# Side-chain recognition between a minibinder and a DUF6314 protein

The target was a DUF6314 domain-containing protein from Pseudonocardiaceae, modelled with this sequence: MPFAITDLTAHFAGSWRLSREIVATDGEPIGTADGEAVFTVEDGVLVYRETGRMRLGAYTGPMSRTLRYHPAGGGRAAVHFDHGGFFHDLDLSTGAWATDHPCRDDIYRGEYLVLDAGHWRQEWVVTGPAKDHVITTRFTRG

The starting design was a 66-residue minibinder: GIDIKEFMEKLFEKFEEDQEYWIIKSLANWILTGKLKPDESNPIIKDVIEQMKEVYKDLYGEDLEL

Structure prediction before any mutation:
Amino acid sequence: MPFAITDLTAHFAGSWRLSREIVATDGEPIGTADGEAVFTVEDGVLVYRETGRMRLGAYTGPMSRTLRYHPAGGGRAAVHFDHGGFFHDLDLSTGAWATDHPCRDDIYRGEYLVLDAGHWRQEWVVTGPAKDHVITTRFTRG
Amino acid sequence: GIDIKEFMEKLFEKFEEDQEYWIIKSLANWILTGKLKPDESNPIIKDVIEQMKEVYKDLYGEDLEL
Repeated sequence: MPFAITDLTAHFAGSWRLSREIVATDGEPIGTADGEAVFTVEDGVLVYRETGRMRLGAYTGPMSRTLRYHPAGGGRAAVHFDHGGFFHDLDLSTGAWATDHPCRDDIYRGEYLVLDAGHWRQEWVVTGPAKDHVITTRFTRG
Repeated sequence: GIDIKEFMEKLFEKFEEDQEYWIIKSLANWILTGKLKPDESNPIIKDVIEQMKEVYKDLYGEDLEL
């Protein structure tokens, strides 16, 4: 049963360990990543910063990404890229949410699931002319 | 040779709203600096190489050779 969010900032603020898998839709492993994600409150915006290492074939090296969650009350937010462009909507009032992000010829279909106060995950199904895989990221508080 | 800085700036500019931008950024830099031999058997690496070739062709009118 999903874990309902009544205060997005209170639930997410702080540090999370992340584990990520990239798998082709036929089940073939493509890559992994491990690292940390930190949500900080900056001028009413919940700023998400992830850092870590990823492994793809012969490549192993650093990764990082910043996203901006603009809370809209309760478990709701508008999620933006670091440069300010809109990424997707979010409503975790029930603890589960499905969304999408079309980008050029690709479609990113995302699902959020909050499991409890210290565990949540995202799954992004990526389809396009050259893309057919799933990215799953699992977060554990601490 | 290639002006790596200019090429990377154009590549990043094209893909800054791609949800997978963080992958593109890392791999493109390693491929262009010779720290990763291109591996088209990995579909993510193959896709990044193809995107790099597209940007290179648009920018310089020539095919990128790796």

The site lay mostly on the target's strands. The loop after the binder's first helix ran across target Phe81, Phe87, His101 and Tyr108, near the positively charged Arg104 and Lys131. The binder's second and third helices covered a largely nonpolar surface that included target Ile30, Met54, Leu56 and Tyr59.

All structures and binding effects described here were computed, and would need experiments to confirm them. Each variant was compared with the reference, meaning the best design up to that point.

## The loop and the third helix

Applied to the starting design, the replacement of Gln19 with Pro was predicted to favor binding. In the binder's loop, glutamine had rested against target Phe87 and Tyr108. Proline kept both and added Phe81, His101 and Cys103. Its compact, nonpolar ring probably suited this aromatic pocket, and may also have steadied the loop. This variant became the reference.

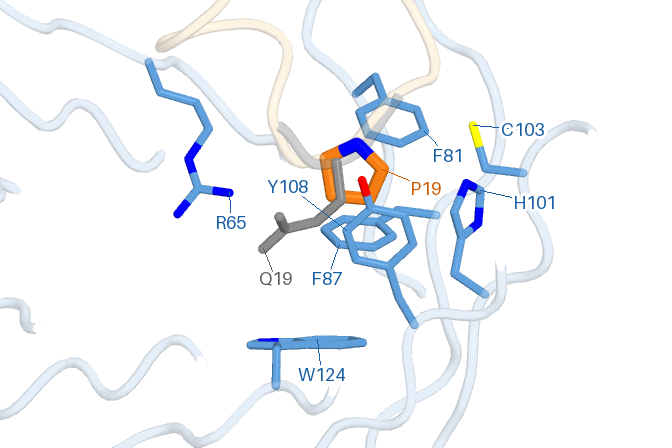
Gln19 to Pro near target Phe81, Phe87, His101, Cys103 and Tyr108, with the old side chain in gray, the new in orange and target residues in blue. In every panel, a dashed line is a polar contact in that particular model; the text follows the consensus of the predictions, so the two can differ.

The Ile44 to Ala variant was expected to leave the binder less able to bind the target. From the third helix, isoleucine had reached target Ile22, Ile30 and Leu56, whereas alanine met only Leu56. A methyl group was apparently too small to cover this hydrophobic patch, and Ile44 was kept.

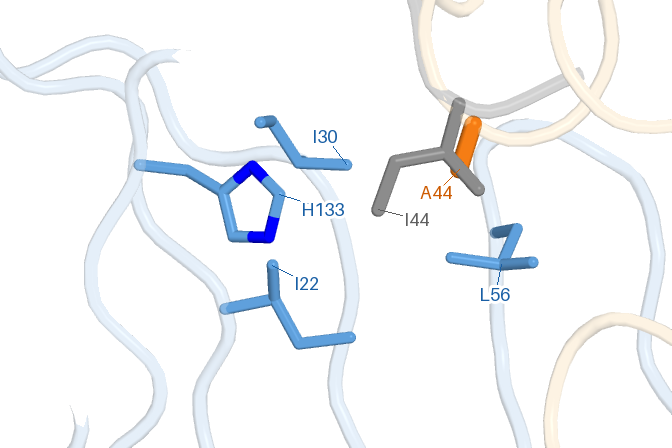
Ile44 to Ala, with target Ile22, Ile30, Leu56 and His133.

When the Pro19 to Val variant was set against the reference, its predicted binding was inferior. Valine still touched target Phe87, His101 and Tyr108, but missed Phe81 and Cys103. Since valine is also small and nonpolar, proline's advantage in the loop probably lay in its shape or its restraint of the backbone. Pro19 stayed.

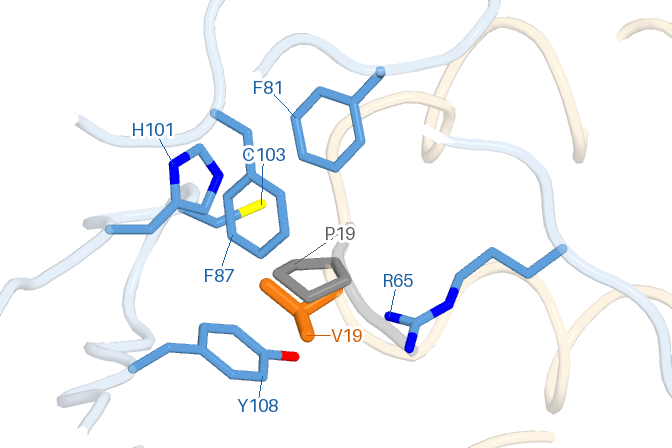
Pro19 to Val, with target Phe81, Phe87, His101, Cys103 and Tyr108.

## The second helix and the loop beyond it

Computationally, the binder carrying Trp30 to Leu bound comparably to the reference. Tryptophan, on the second helix, had lain along target Thr60, Gly61 and Pro62, while leucine settled against Tyr59. One patch of contact seemed to compensate for the other. With nothing gained, Trp30 was retained.

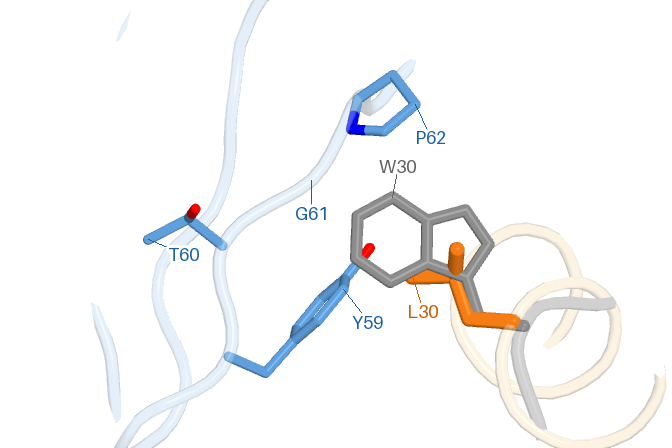
Trp30 to Leu, with target Tyr59, Thr60, Gly61 and Pro62.

Incorporating Asn42 to Ile reduced the predicted affinity. This loop asparagine had formed a hydrogen bond to the backbone of target Ile30. Isoleucine, whose side chain cannot make that bond, leaned on target Leu56 instead. Binder Leu27 lost its own contact with that leucine, and binder Pro19 and Ile44 parted from target Phe81 and Ile30, respectively. New polar contacts elsewhere apparently did not offset these losses, and Asn42 remained.

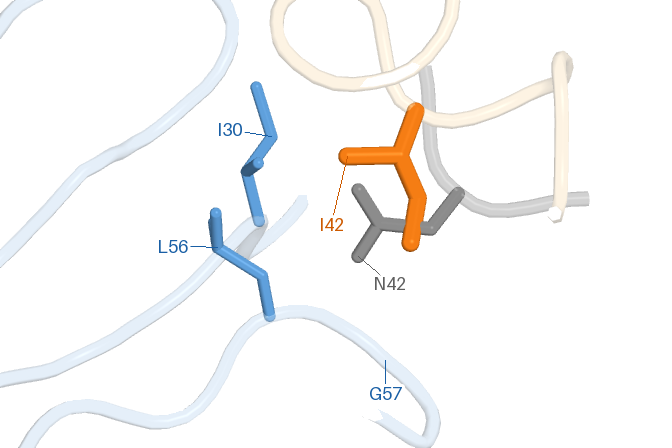
Asn42 to Ile, with target Ile30, Leu56 and Gly57.

## The aromatic pocket and its charged rim

Applied together to the reference, Phe15 to Gln and Glu20 to Tyr were predicted to disfavor binding. On the first helix, a hydrogen bond from glutamine replaced the phenyl ring's contact with target Arg104. In the loop, tyrosine stayed against target Tyr108 and Ile135, but lacked glutamate's salt bridge to Lys131 and hydrogen bond to His133. Binder Pro19 also drew away from target Phe81 and Cys103. Either replacement could have been responsible, and neither was kept.

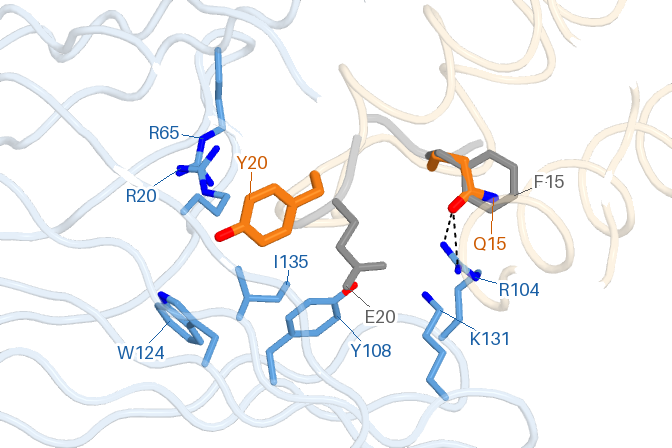
Phe15 to Gln and Glu20 to Tyr, with target Arg104, Tyr108, Lys131 and Ile135.

The Pro19 to Tyr variant was expected to leave the binder far less able to bind. Tyrosine kept target Phe87 and Tyr108, hydrogen-bonded to Arg65 and extended to Trp124 and Ile135, but gave up Phe81, His101 and Cys103. The long side chain seemed to reach past the recess that proline filled, and the backbone restraint was gone as well. The reference kept Pro19.

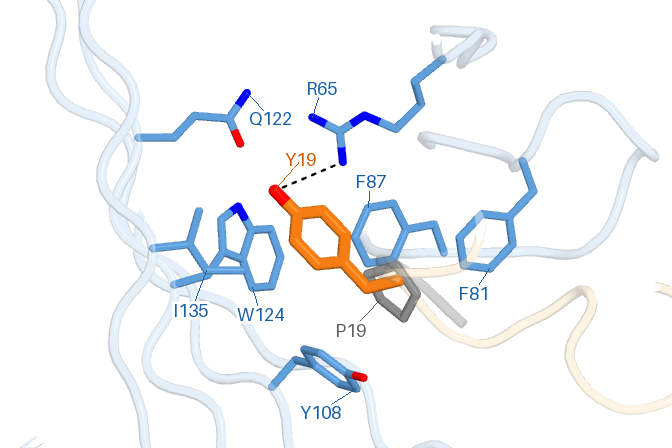
Pro19 to Tyr, with target Arg65, Phe81, Phe87, Tyr108, Trp124 and Ile135.

Set against the reference, the variant combining Glu17 to Phe with Asp18 to Ile was markedly inferior in computed binding. Loop position 17 preserved its contact with target Phe81 and its backbone hydrogen bond to His101. Position 18 still touched target Cys103, but lost salt bridges to Arg104 and Lys131 and a hydrogen bond to Tyr108. Those losses plausibly outweighed any relief of repulsion from target Asp106, although the replacements were not tested separately. Both were set aside.

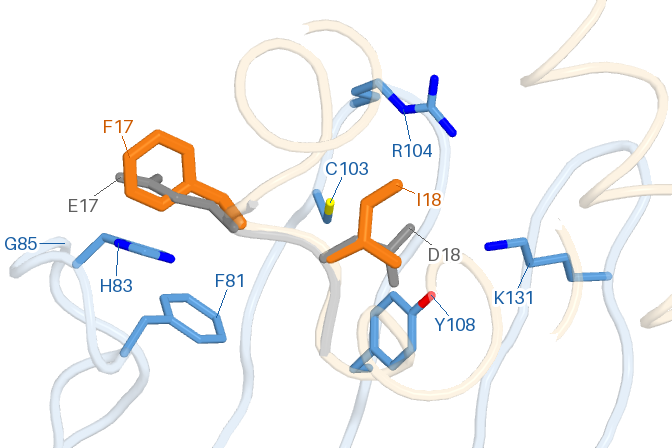
Glu17 to Phe and Asp18 to Ile, with target Phe81, Cys103, Arg104, Tyr108 and Lys131.

## The nonpolar surface under the second helix

In the calculations, the binder carrying Leu27 to Phe and Asp39 to Val bound less favorably than the reference. On the second helix, phenylalanine kept leucine's contacts with target Met54 and Leu56 and added Tyr59. Loop position 39 had no lasting contact with the target in either form. The contacts did not explain the decline, and the reference was unchanged.

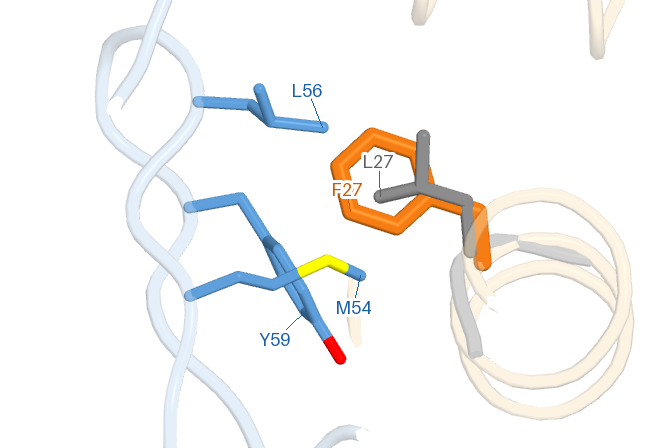
Leu27 to Phe, with target Met54, Leu56 and Tyr59.

## Around target His83, Arg104 and Lys131

Incorporating Phe15 to Trp and Asp18 to Leu sharply reduced the predicted affinity. Tryptophan did not maintain the first helix's contact with target Arg104. Leucine, like isoleucine before it, touched target Cys103 but could not reproduce aspartate's bonds to Arg104, Tyr108 and Lys131. Binder Pro19 also lost target Phe81 and Cys103. Both replacements removed interactions, so the cost could not be assigned to one, and neither was carried forward.

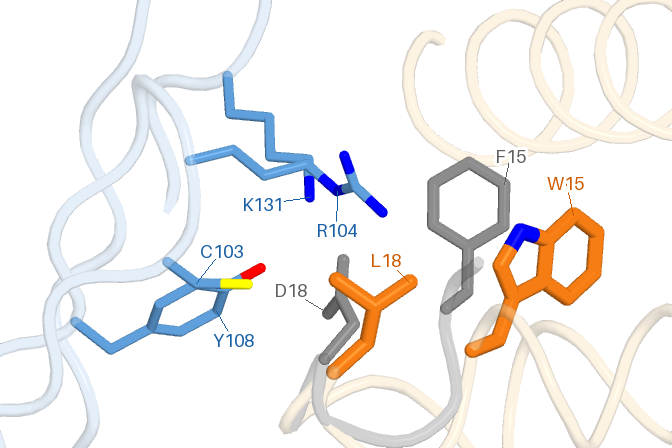
Phe15 to Trp and Asp18 to Leu, with target Cys103, Arg104, Tyr108 and Lys131.

Applied jointly, Glu16 to Lys and Asp47 to Ser were predicted to favor binding strongly. Loop position 16 stayed against target His83 and gained a backbone hydrogen bond to it, though that bond had also appeared in several poorer variants. Position 47, on the third helix, only grazed target Ala130 and Lys131 before and after.

Elsewhere, binder Phe12 met target His83, and target Arg104 exchanged its salt bridge with binder Asp18 for one with binder Glu54. Less helpfully, binder Lys14 approached the same arginine, and binder Ile45 left target Leu56. Removing negative charge from an acidic binder may have encouraged this rearrangement, but the local contacts did not account for so large a gain, and neither replacement could be credited alone. Both entered the reference.

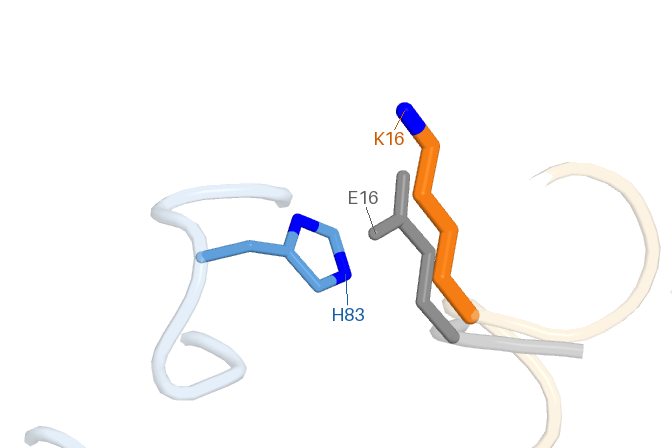
Glu16 to Lys, with target His83.

The Glu20 to Ser variant was expected to leave the binder about as able to bind as the new reference. Serine kept the loop's hydrogen bond to target Tyr108, while giving up the salt bridge to Lys131, the hydrogen bond to His133 and the packing against Tyr108, His133 and Ile135. Those interactions apparently brought little net benefit, perhaps because taking a carboxylate out of water is costly. Glu20 was left in place.

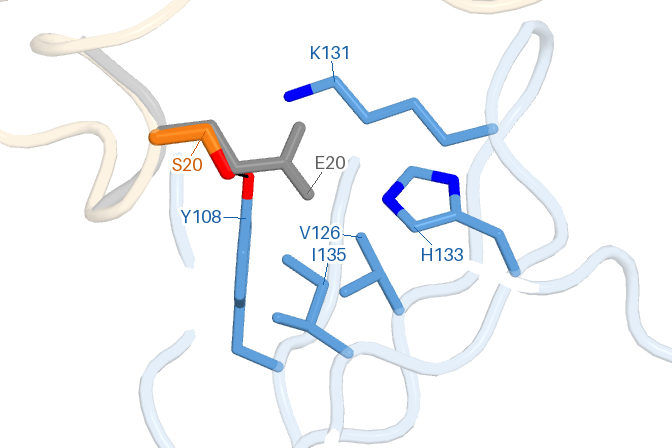
Glu20 to Ser, with target Tyr108, Lys131, His133 and Ile135.

When the variant with Phe15 to Trp and Glu20 to Asp was compared with the reference, its modelled binding was far inferior. Tryptophan again made no steady contact, and target Arg104 also lost its salt bridge to binder Glu54. Aspartate kept the hydrogen bonds to target Tyr108 and His133 but fell short of Lys131 and Ile135. The tolerance of serine at position 20 cast suspicion on the loss of Phe15, though aspartate could have carried its own penalty. Neither replacement was adopted.

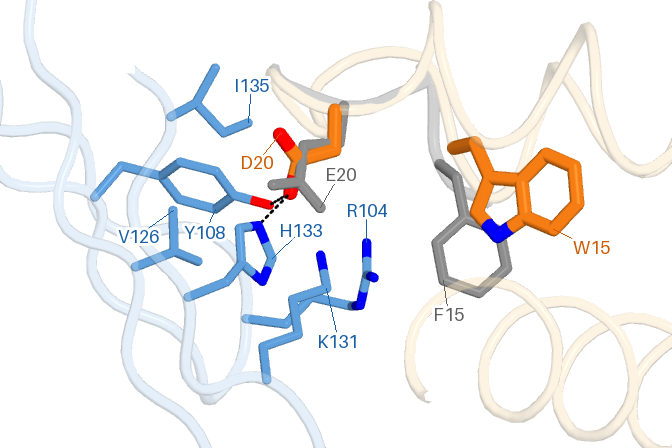
Phe15 to Trp and Glu20 to Asp, with target Arg104, Tyr108, Lys131, His133 and Ile135.

## The starts of the third and second helices

Computationally, the binder carrying Pro43 to Tyr bound less favorably than the reference. Tyrosine kept proline's contact with target Ile30, lay against Lys131 and His133, and hydrogen-bonded to His133 and the backbones of Ala130 and Asp132. Binder Leu36 lost target Ala58, but the contacts overall offered little explanation. Proline often suits the first turn of a helix and may have helped shape the third helix here. Pro43 was retained.

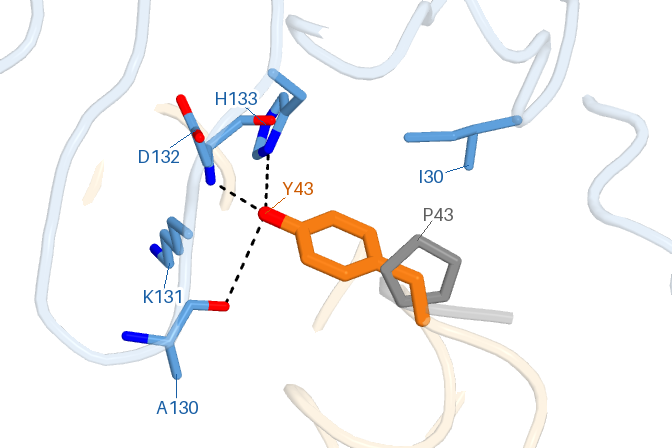
Pro43 to Tyr, with target Ile30, Ala130, Lys131, Asp132 and His133.

Incorporating Trp22 to Tyr boosted the predicted affinity. Tryptophan, early in the second helix, had pressed against target Arg20, Met54, Met63 and Arg65. Tyrosine kept Met63 and Arg65, released Met54 and hydrogen-bonded to Arg20, while binder Ser26 came to rest on target Tyr59. A smaller, more polar side chain may have fitted better beside the arginines. This variant became the reference.

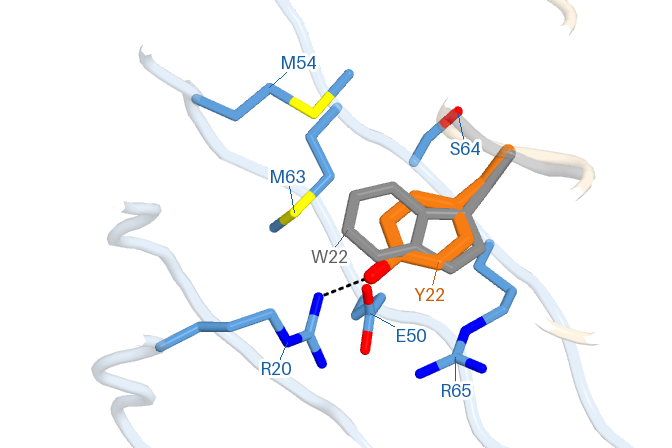
Trp22 to Tyr, with target Arg20, Met54, Met63 and Arg65.

Applied to that reference, Tyr22 to Glu was predicted to be roughly neutral for binding. Glutamate touched only target Arg65, and the binder also lost some packing against target Leu56, Thr60 and Cys103. The hydrogen bond to target Arg20 therefore seemed dispensable, perhaps because general attraction between glutamate and the nearby arginines compensated. Tyr22 stayed.

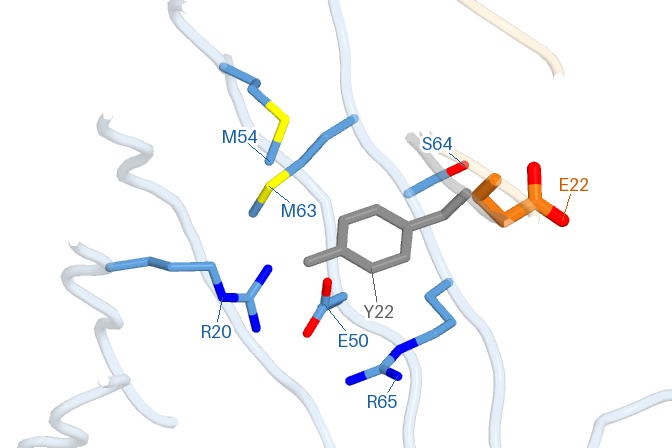
Tyr22 to Glu, with target Arg20, Met54, Met63 and Arg65.

## The whole interface

The best design carried Glu16 to Lys, Gln19 to Pro, Trp22 to Tyr and Asp47 to Ser. It was predicted to bind far better than the starting design, and its interface was modelled with confidence.

Its sequence was: GIDIKEFMEKLFEKFKEDPEYYIIKSLANWILTGKLKPDESNPIIKSVIEQMKEVYKDLYGEDLEL

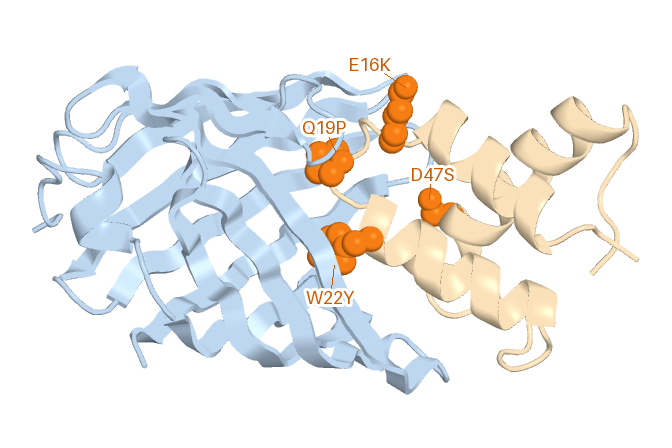
The final complex, with the target in pale blue, the binder in pale orange and side chains that differ from the start as orange spheres.

The predictions favored a binder with proline at position 19, seated in the target's aromatic pocket, where glutamine, valine and tyrosine all did less well. They also favored a full-sized hydrophobic side chain at binder position 44, with Pro43 and the hydrogen-bonding Asn42 before it. At position 22, facing the target's arginines, tyrosine was preferred to tryptophan, and glutamate served about as well as tyrosine. Binder Lys16 and Ser47 were strongly favored as a pair.

On the evidence of paired replacements only, the predictions also supported keeping binder Phe15 against target Arg104, and the carboxylate of binder Asp18 beside target Tyr108 and Lys131. Binder positions 20 and 30 were more forgiving, accepting serine and leucine, respectively. The variants to avoid most were those with tyrosine at 19, a nonpolar residue at 18 or tryptophan at 15. Extra contacts alone were a poor guide, since variants with larger aromatic side chains at 27 or 43 reached more of the target and were still predicted to bind less well.